# Side-chain changes in a nanobody against an AraC family domain

The target was an AraC family ligand binding domain-containing protein from Paraburkholderia tropica.

Target sequence: PTRREPVMAHLRLPPADGIIEWHRHTWGQIACPRVGSIRVSAPGMMWIVPLWRAVWIPPGIDHQVVMLGHVEFHALYIEPGASPLPSDACSVIEVSDLMRVLTGSLAASTQASPRHRQLAMQLLLEEIRG

Starting nanobody: QVQLQESGGGLVQPGGSLRLSCAASGSDFSDSLMGWYRQDPGKGRELVALIFNEFTIYYAGSVKGRFTISRDNAKNTVYLEMSSLKPEDTAVYYCNAHELSDDDRVERFWGQGTQVTVSS

Structure prediction before any mutation:
């Protein structure tokens, strides 16, 4: 993500019971299941994240994602300057219908104008902030 | 300044149909996210349908298969075609627009609402 494109969304279709090993990056992340549940771990903390919930992982926080059986999830990558939640700790958020629609739209690329994409990004950030 | 005007509400028997219209003025309409919400007395507004364009459309589960949202950018108008109406669809229906300002801030606009009543 960049200042011009502060939110990137990717649909992840990992192998059943797969593991995304411990790593970190300079952007923030929201892990948002659409099928199944994931386990997200950070130093000293762990969450089981079902449908209609997501976890916020601030920039620079080390984390691991474990698929609990068959899982599909969206990974939202967020520019640090646009962080919708505090950058000092992971937190759980509830996923609204609007948030799911906007996430899906951003992940599905190609069908929206650049201006539609920018609106979807900004509105998604506002929806997360609550 | 964006202004939204709903029309097409009314009284209809269960199983009937209505077409709601929302005319927008002062809007960069083709780049807006348009939607319909509804509200029962004493409750918050419930999202019914959203449309960016013909490929990016959302429906609430309770109306999927019965309602169709569409837009006509040449007329700056969004429509909600409602069929197989049920008493639980009774509500005030509000048109909504989300637009992006020149400085990339989201702006929200609402119409005044149009009453839909489904009753014998």
């Amino acid at each position: 993500p960049t200042r011009r494109e502060p939110v990137m969304a990717h649909l992840r279709l990992p192998p059943a019971d797969g593991i995304i090993e411990w790593h970190r990056h300079t952007w923030g992340q929201i892990a948002c299941p659409r099928v199944g549940s994931i386990r997200v771990s950070a130093p000293g903390m762990m969450w089981i994240v079902p449908l209609w919930r997501a976890v916020w992982i601030p920039p620079g926080i080390d984390h691991q994602v474990v698929m609990l059986g068959h899982v599909e999830f969206h990974a939202l990558y967020i520019e640090p300057g646009a962080s919708p939640l505090p950058s000092d700790a992971c937190s759980v958020i509830e996923v609204s219908d609007l948030m799911r629609v906007l996430t899906g739209s951003l992940a599905a690329s190609t069908q929206a104008s650049p201006r539609h994409r920018q609106l979807a990004m900004q509105l998604l950030l506002e929806e997360i902030r609550g | 300044q964006v202004q939204l005007q709903e029309s097409g509400g009314g009284l209809v028997q269960p199983g009937g149909s209505l077409r709601l219209s929302c005319a927008a003025s002062g809007s960069d309409f083709s780049d807006s996210l348009m939607g319909w919400y509804r509200q029962d007395p004493g409750k918050g507004r419930e999202l019914v349908a959203l449309i960016f364009n013909e490929f990016t459309i959302y429906y609430a589960g309770s109306v999927k298969g019965r309602f169709t949202i569409s837009r006509d950018n040449a007329k700056n108008t969004v429509y909600l075609e409602m069929s197989s109406l049920k008493p639980e669809d009774t509500a005030v229906y509000y048109c909504n627009a989300h637009e992006l300002s020149d400085d990339d801030r989201v702006e929200r606009f609402w119409g005044q609402g149009t009453q839909v009543t489904v009753s014998s």

The site was mostly helical. Target L98, V101, L102, L119 and L123 offered nonpolar surface, alongside polar H116, Q118 and Q122, basic R115, acidic D97, E126 and E127, and a loop containing A112 and S113. The nanobody began with contacts from all three binding loops, notably through F52 and Y58 in CDR2 and H98, L100, V106 and R108 in CDR3.

Residues are numbered sequentially along each chain, without an antibody numbering scheme, and every change was to the binder. All structures and binding outcomes were computed, and none was checked by experiment.

## 1. F52Y, L100Y, R108Q

The mutant F52Y, L100Y, R108Q was predicted to bind far more weakly than the start. Originally, binder F52 lay against target L102, H116 and A120, binder L100 sat among target R115, Q118, L119 and Q122, and binder R108 paired with target E126. The mutant could not be placed reliably, so its contacts offered no explanation.

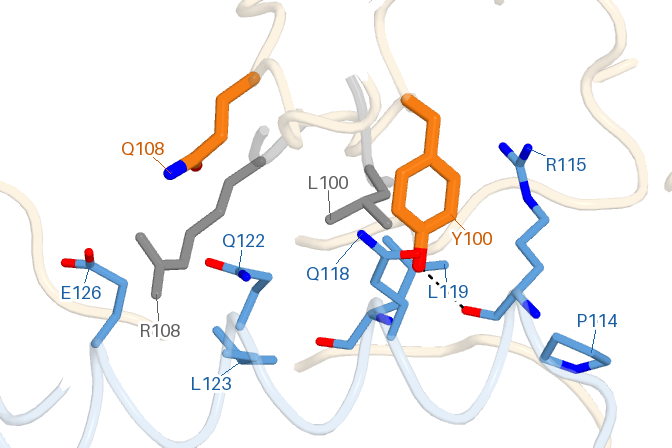
L100Y and R108Q near target R115, L119, Q122 and E126, with old side chains gray, new ones orange and target residues blue. These views use one predicted model apiece and draw its polar contacts as dashes; some don't hold up in repeat predictions, and the text doesn't count them.

## 2. D31E, F52L, L100K

With D31E, F52L and L100K, predicted binding was weaker than at the start. In CDR1, E31 added a hydrogen bond to target S113, but L52 kept only target H116. Binder K100 lost target R115 and Q122, including a backbone hydrogen bond to the arginine, which may have been a poor neighbor for another positive charge.

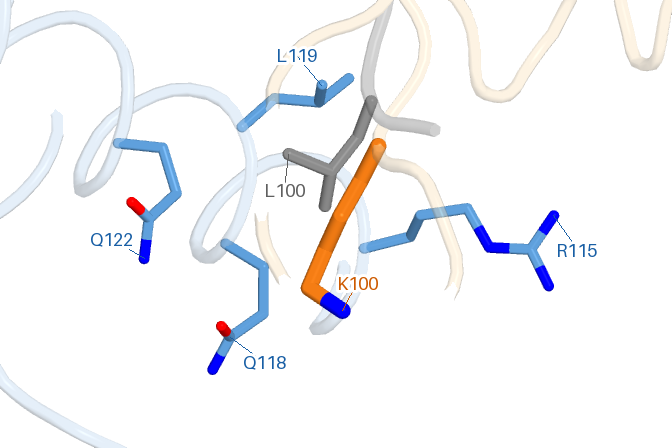
L100K beside target R115, Q118, L119 and Q122.

## 3. S30L, L100F, S101L

Combining S30L, L100F and S101L weakened predicted binding relative to the start. Binder positions 30 and 100 lost their backbone hydrogen bonds to target H116 and R115, respectively. F100 also missed target Q122, and binder L101 found no lasting partner. The added nonpolar bulk apparently bought little useful packing.

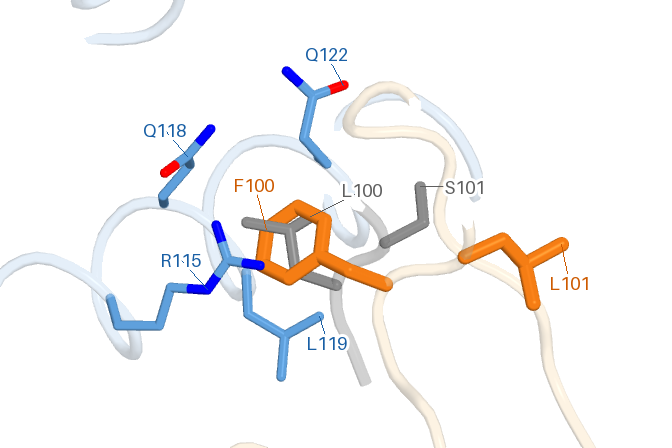
L100F and S101L with target R115, Q118, L119 and Q122.

## 4. L50F, L100F

The pair L50F and L100F was predicted to bind more weakly than the start. In CDR2, F50 reached target L98, which leucine had only grazed. F100 retained target Q118, L119 and Q122 but lost target R115, and binder S30 lost its hydrogen bond. New salt bridges to target E126 and E127 seemingly did not compensate.

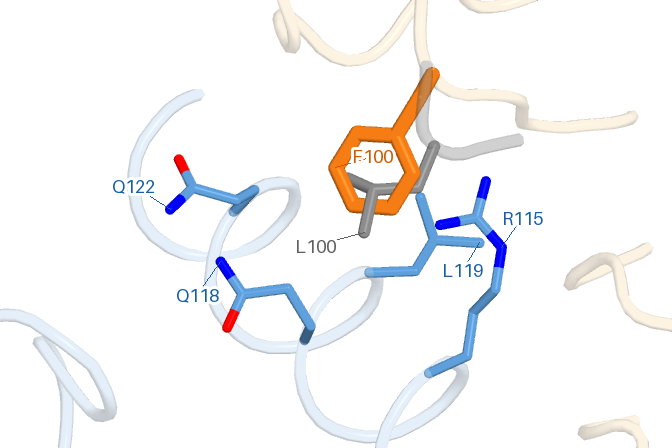
L100F among target R115, Q118, L119 and Q122.

## 5. N53D, T56V

The mutant N53D, T56V was predicted to bind more tightly and became the best design so far, carrying both changes forward. Neither new CDR2 residue held a steady contact, although N53 had hydrogen-bonded to the backbone of target Q111. The benefit may have been indirect: binder L47, F52 and F55 gained packing against target D97, L119 and A112, respectively, while some other contacts disappeared.

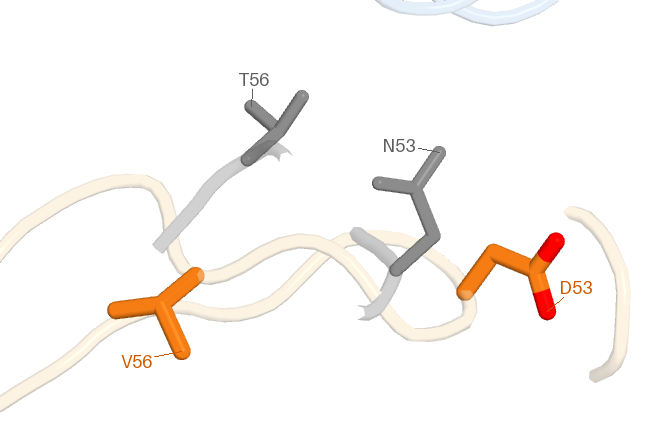
N53D and T56V, with the old binder laid onto the new pose and no target residue close enough to draw.

## 6. D31N, Y58K, S101A

D31N, Y58K and S101A gave weaker predicted binding than the best design so far. N31 hydrogen-bonded to target S113, and K58 exchanged tyrosine's packing on target V101 for a salt bridge to target D97. However, the pose shifted, and binder L47, F55 and I57 lost contacts, perhaps outweighing these polar gains.

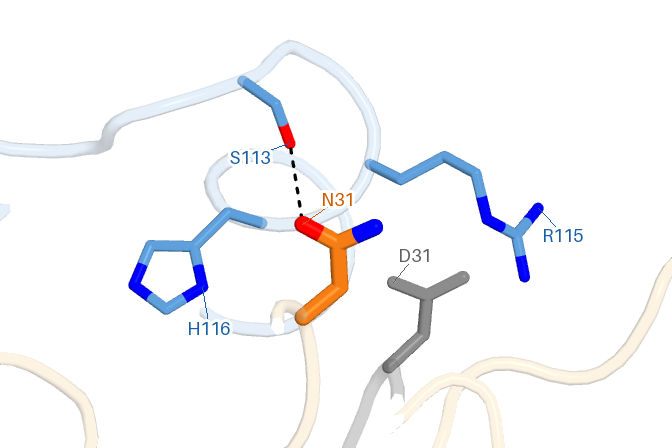
D31N near target S113, R115 and H116.

## 7. F52L, L100T, D104A

With F52L, L100T and D104A, the nanobody was predicted to bind far more weakly. L52 no longer reached target L119, T100 lost target R115 and Q118, and alanine removed the salt bridge from binder D104 to target R115. Releasing that arginine from two CDR3 partners at once may explain the size of the loss.

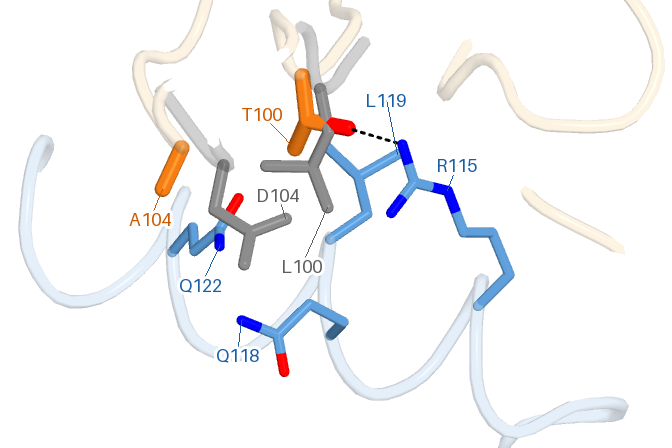
L100T and D104A beside target R115, Q118, L119 and Q122.

## 8. F52N, L100E, R108K

The changes F52N, L100E and R108K greatly weakened predicted binding. No dependable pose emerged, leaving the cause uncertain. Lysine preserved the charge with which binder R108 had paired with target E127, but the other changes put polar groups where two nonpolar side chains had covered target L119.

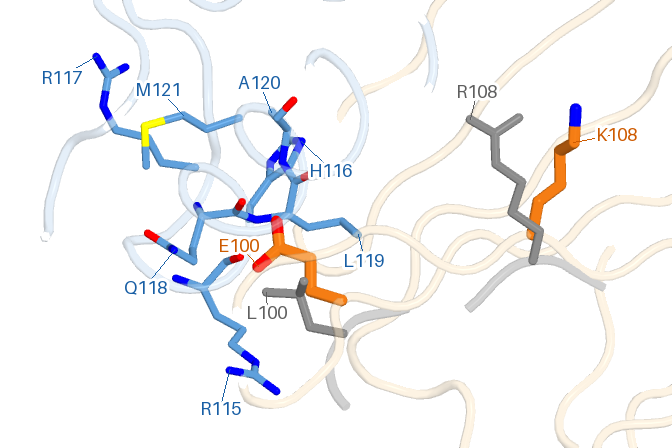
L100E and R108K laid onto the earlier design's pose, near target R115, Q118 and L119.

## 9. F52W, E99K

The mutant F52W, E99K was predicted to bind about as tightly as the best design so far and was not kept. Like phenylalanine, W52 rested on target H116 and L119, while binder position 99 still only brushed target L119. A larger aromatic ring thus seemed tolerable at position 52.

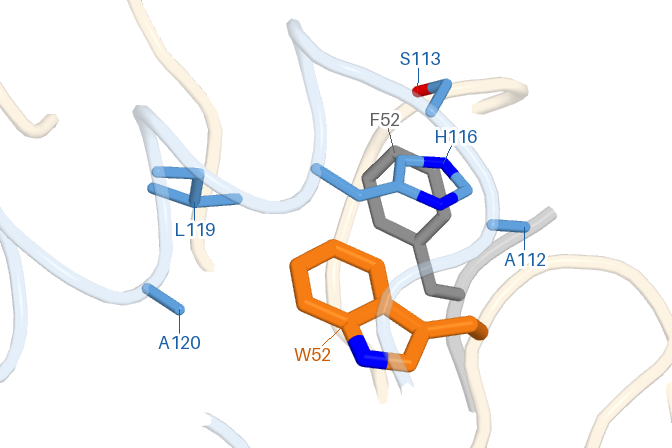
F52W with target A112, H116, L119 and A120.

## 10. F52S, D104Y, V106L

Together, F52S, D104Y and V106L weakened predicted binding. Small, polar S52 merely grazed target H116. Y104 packed against target Q118 in place of the salt bridge to target R115, and L106, though larger than valine, lost target L123. Each change gave up a contact, so any could have contributed.

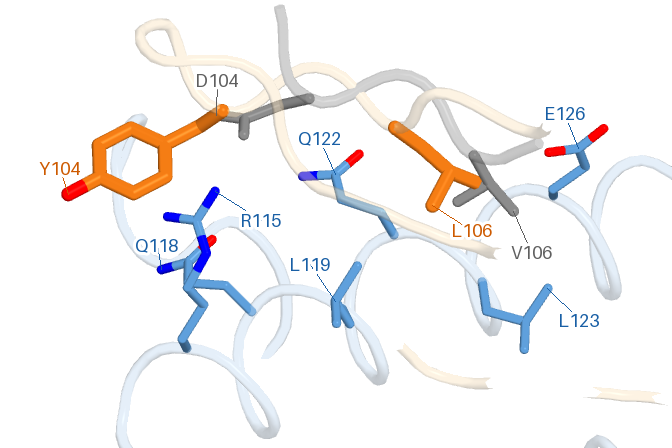
V106L and D104Y near target R115, Q118, Q122, L123 and E126.

## 11. L50Y, F52S, L100I

The mutant L50Y, F52S, L100I was predicted to bind far more weakly. Y50 gained packing on target L98, but S52 lost target L119, and I100 lost target R115 and Q122. Isoleucine matches leucine in size but branches closer to the backbone, suggesting that shape mattered at binder position 100.

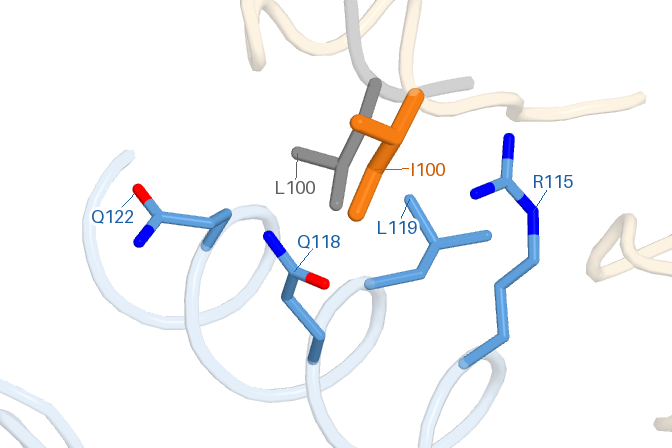
L100I among target R115, Q118, L119 and Q122.

## 12. D31E, Y58K, R108S

With D31E, Y58K and R108S, predicted binding weakened. E31 formed a salt bridge with target R115, and K58 maintained packing on target V101. Serine at 108 abandoned the salt bridge to target E127, a plausible cost, although binder I57 also lost target H116.

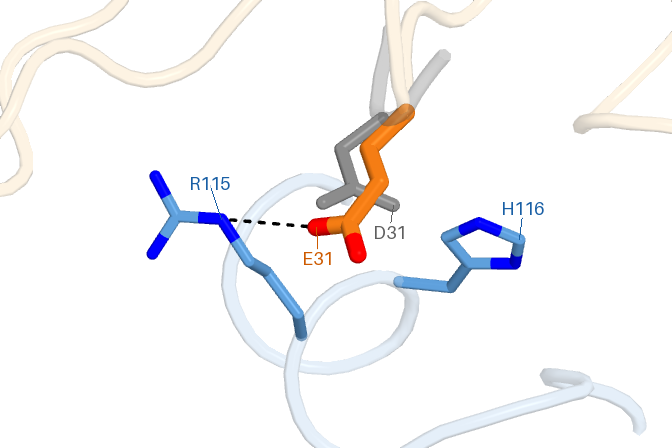
D31E beside target R115 and H116.

## 13. D31G, F52L, D104E

The combination D31G, F52L and D104E was predicted to bind more weakly. Binder position 31 stayed peripheral, and L52 again lost target L119. E104 retained the negative charge but not the salt bridge to target R115, suggesting that the shorter aspartate positioned its carboxylate better.

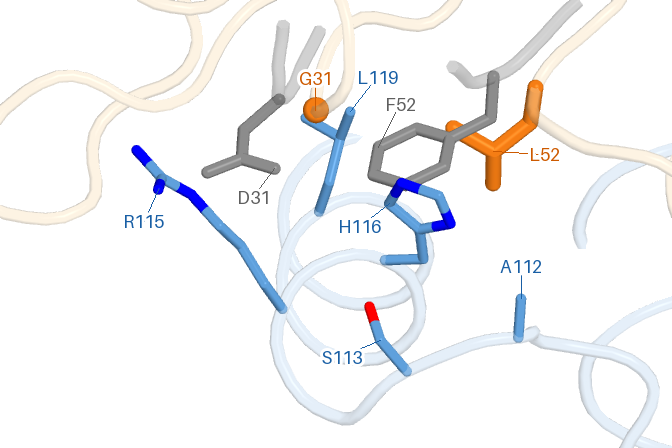
F52L and D31G with target A112, R115, H116 and L119.

## 14. L100P, R108P

Introducing L100P and R108P weakened predicted binding. P100 held only target L119, and P108 lost the salt bridge to target E127. Proline restricts the backbone and lacks an amide hydrogen, either of which could explain why the backbone hydrogen bond to target R115 vanished.

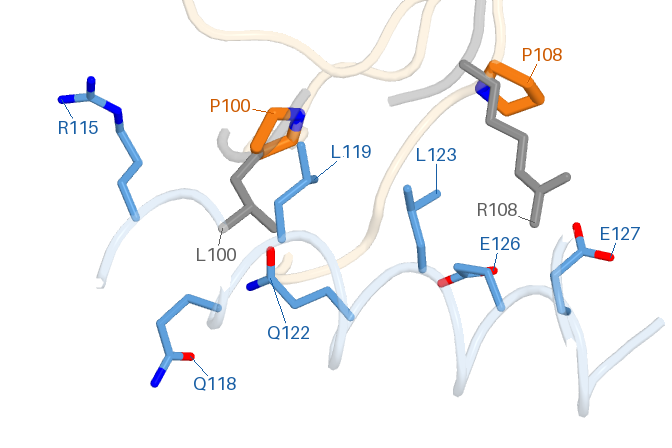
L100P and R108P near target R115, L119, E126 and E127.

## 15. E54D, F55L, H98Y

With E54D, F55L and H98Y, the nanobody was predicted to bind more tightly, and all three changes entered the best design so far. Binder Y98 kept histidine's contact with target L123 and added target L98. D54 remained without a steady partner, while L55 touched target A112 more lightly than phenylalanine had. Tyrosine spanning two leucines was a plausible source of the gain, but no mutant isolated it.

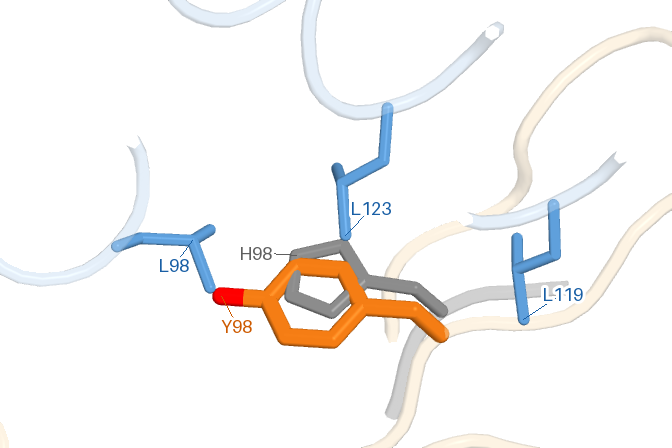
H98Y beside target L98, L119 and L123.

## 16. D31N, E99R, S101G

The mutant D31N, E99R, S101G was predicted to bind more tightly and became the best design so far. Direct contacts did not explain this: all three new residues only skimmed the target, and G101 lost a backbone hydrogen bond to target R115. Elsewhere, binder L33 gained packing on target L119, and R108 gained a salt bridge to target E126. A more positive binder may have suited the site's acidic residues.

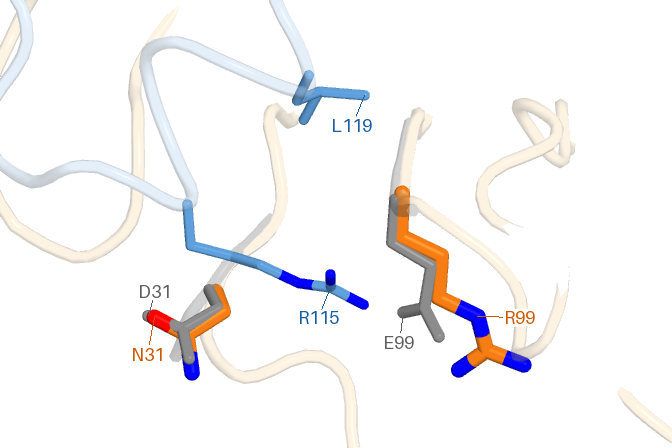
D31N and E99R near target R115 and L119.

## 17. F52L, R99Q

F52L and R99Q gave weaker predicted binding than the best design so far. L52 kept target H116 but lost target A112, while Q99 remained as marginal as arginine. Binder L33, L47 and D104 also lost interactions. Leucine probably replaced the flat ring poorly, though the lost charge could also have mattered.

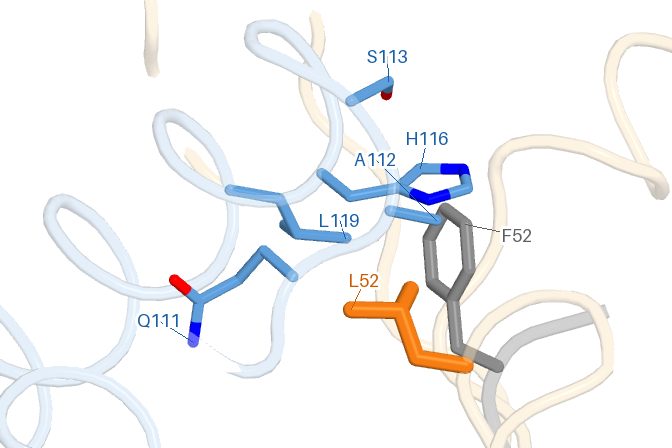
F52L with target A112, S113, H116 and L119.

## 18. L50P, Y58G, Y98D

The mutant L50P, Y58G, Y98D was predicted to bind more weakly. P50 and G58 scarcely reached target V101, which Y58 had packed against. Binder D98 retained target L123 but lost target L98. Removing two aromatic rings and setting a charge beside leucine probably suited this nonpolar patch poorly, despite new contacts elsewhere.

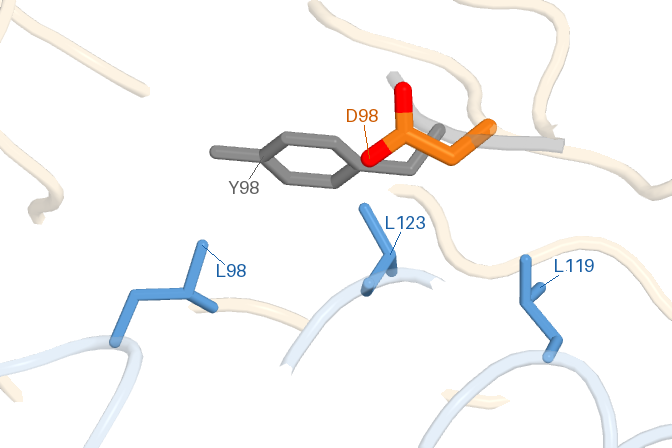
Y98D beside target L98, L119 and L123.

## The final design and the target's preferences

Mutant 16 was the best overall and was predicted to bind far more tightly than the start, with a confidently modelled interface. It carried D31N, N53D, E54D, F55L, T56V, H98Y, E99R and S101G.

Final sequence: QVQLQESGGGLVQPGGSLRLSCAASGSDFSNSLMGWYRQDPGKGRELVALIFDDLVIYYAGSVKGRFTISRDNAKNTVYLEMSSLKPEDTAVYYCNAYRLGDDDRVERFWGQGTQVTVSS

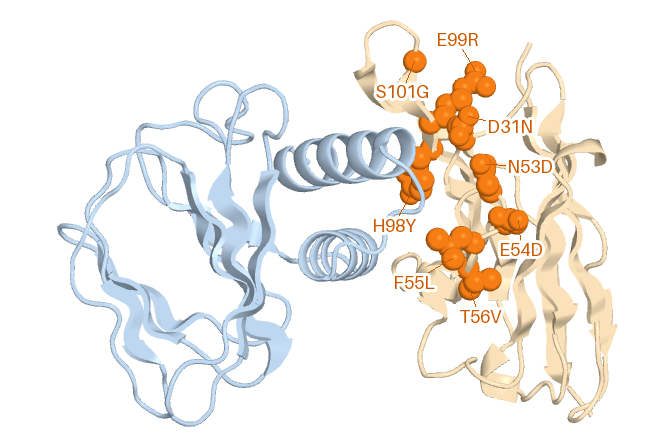
The final complex, with the target pale blue, the binder pale orange and side chains that differ from the start as orange spheres.

Because changes always came in groups, preferences at single positions remained inferences. The predictions favored nonpolar packing at the center: binder L33, L100 and V106 around target L119, and binder Y98 across target L98 and L123. In CDR2, they favored F52 against target A112 and H116, with tryptophan apparently tolerated, and Y58 against target V101. Binder L55 and framework L47 added contacts with target A112 and D97, respectively. Around this packing, the predictions favored complementary charges, with binder D104 facing target R115 and binder R108 facing target E126 and E127.

The predictions argued against small or aliphatic residues at binder position 52, and tyrosine there appeared only in a mutant that fared far worse. Every mutant replacing binder L50, Y58, L100, D104 or R108 was predicted to bind more weakly, even when it gained contacts elsewhere. The favored designs kept those side chains and varied their neighbors.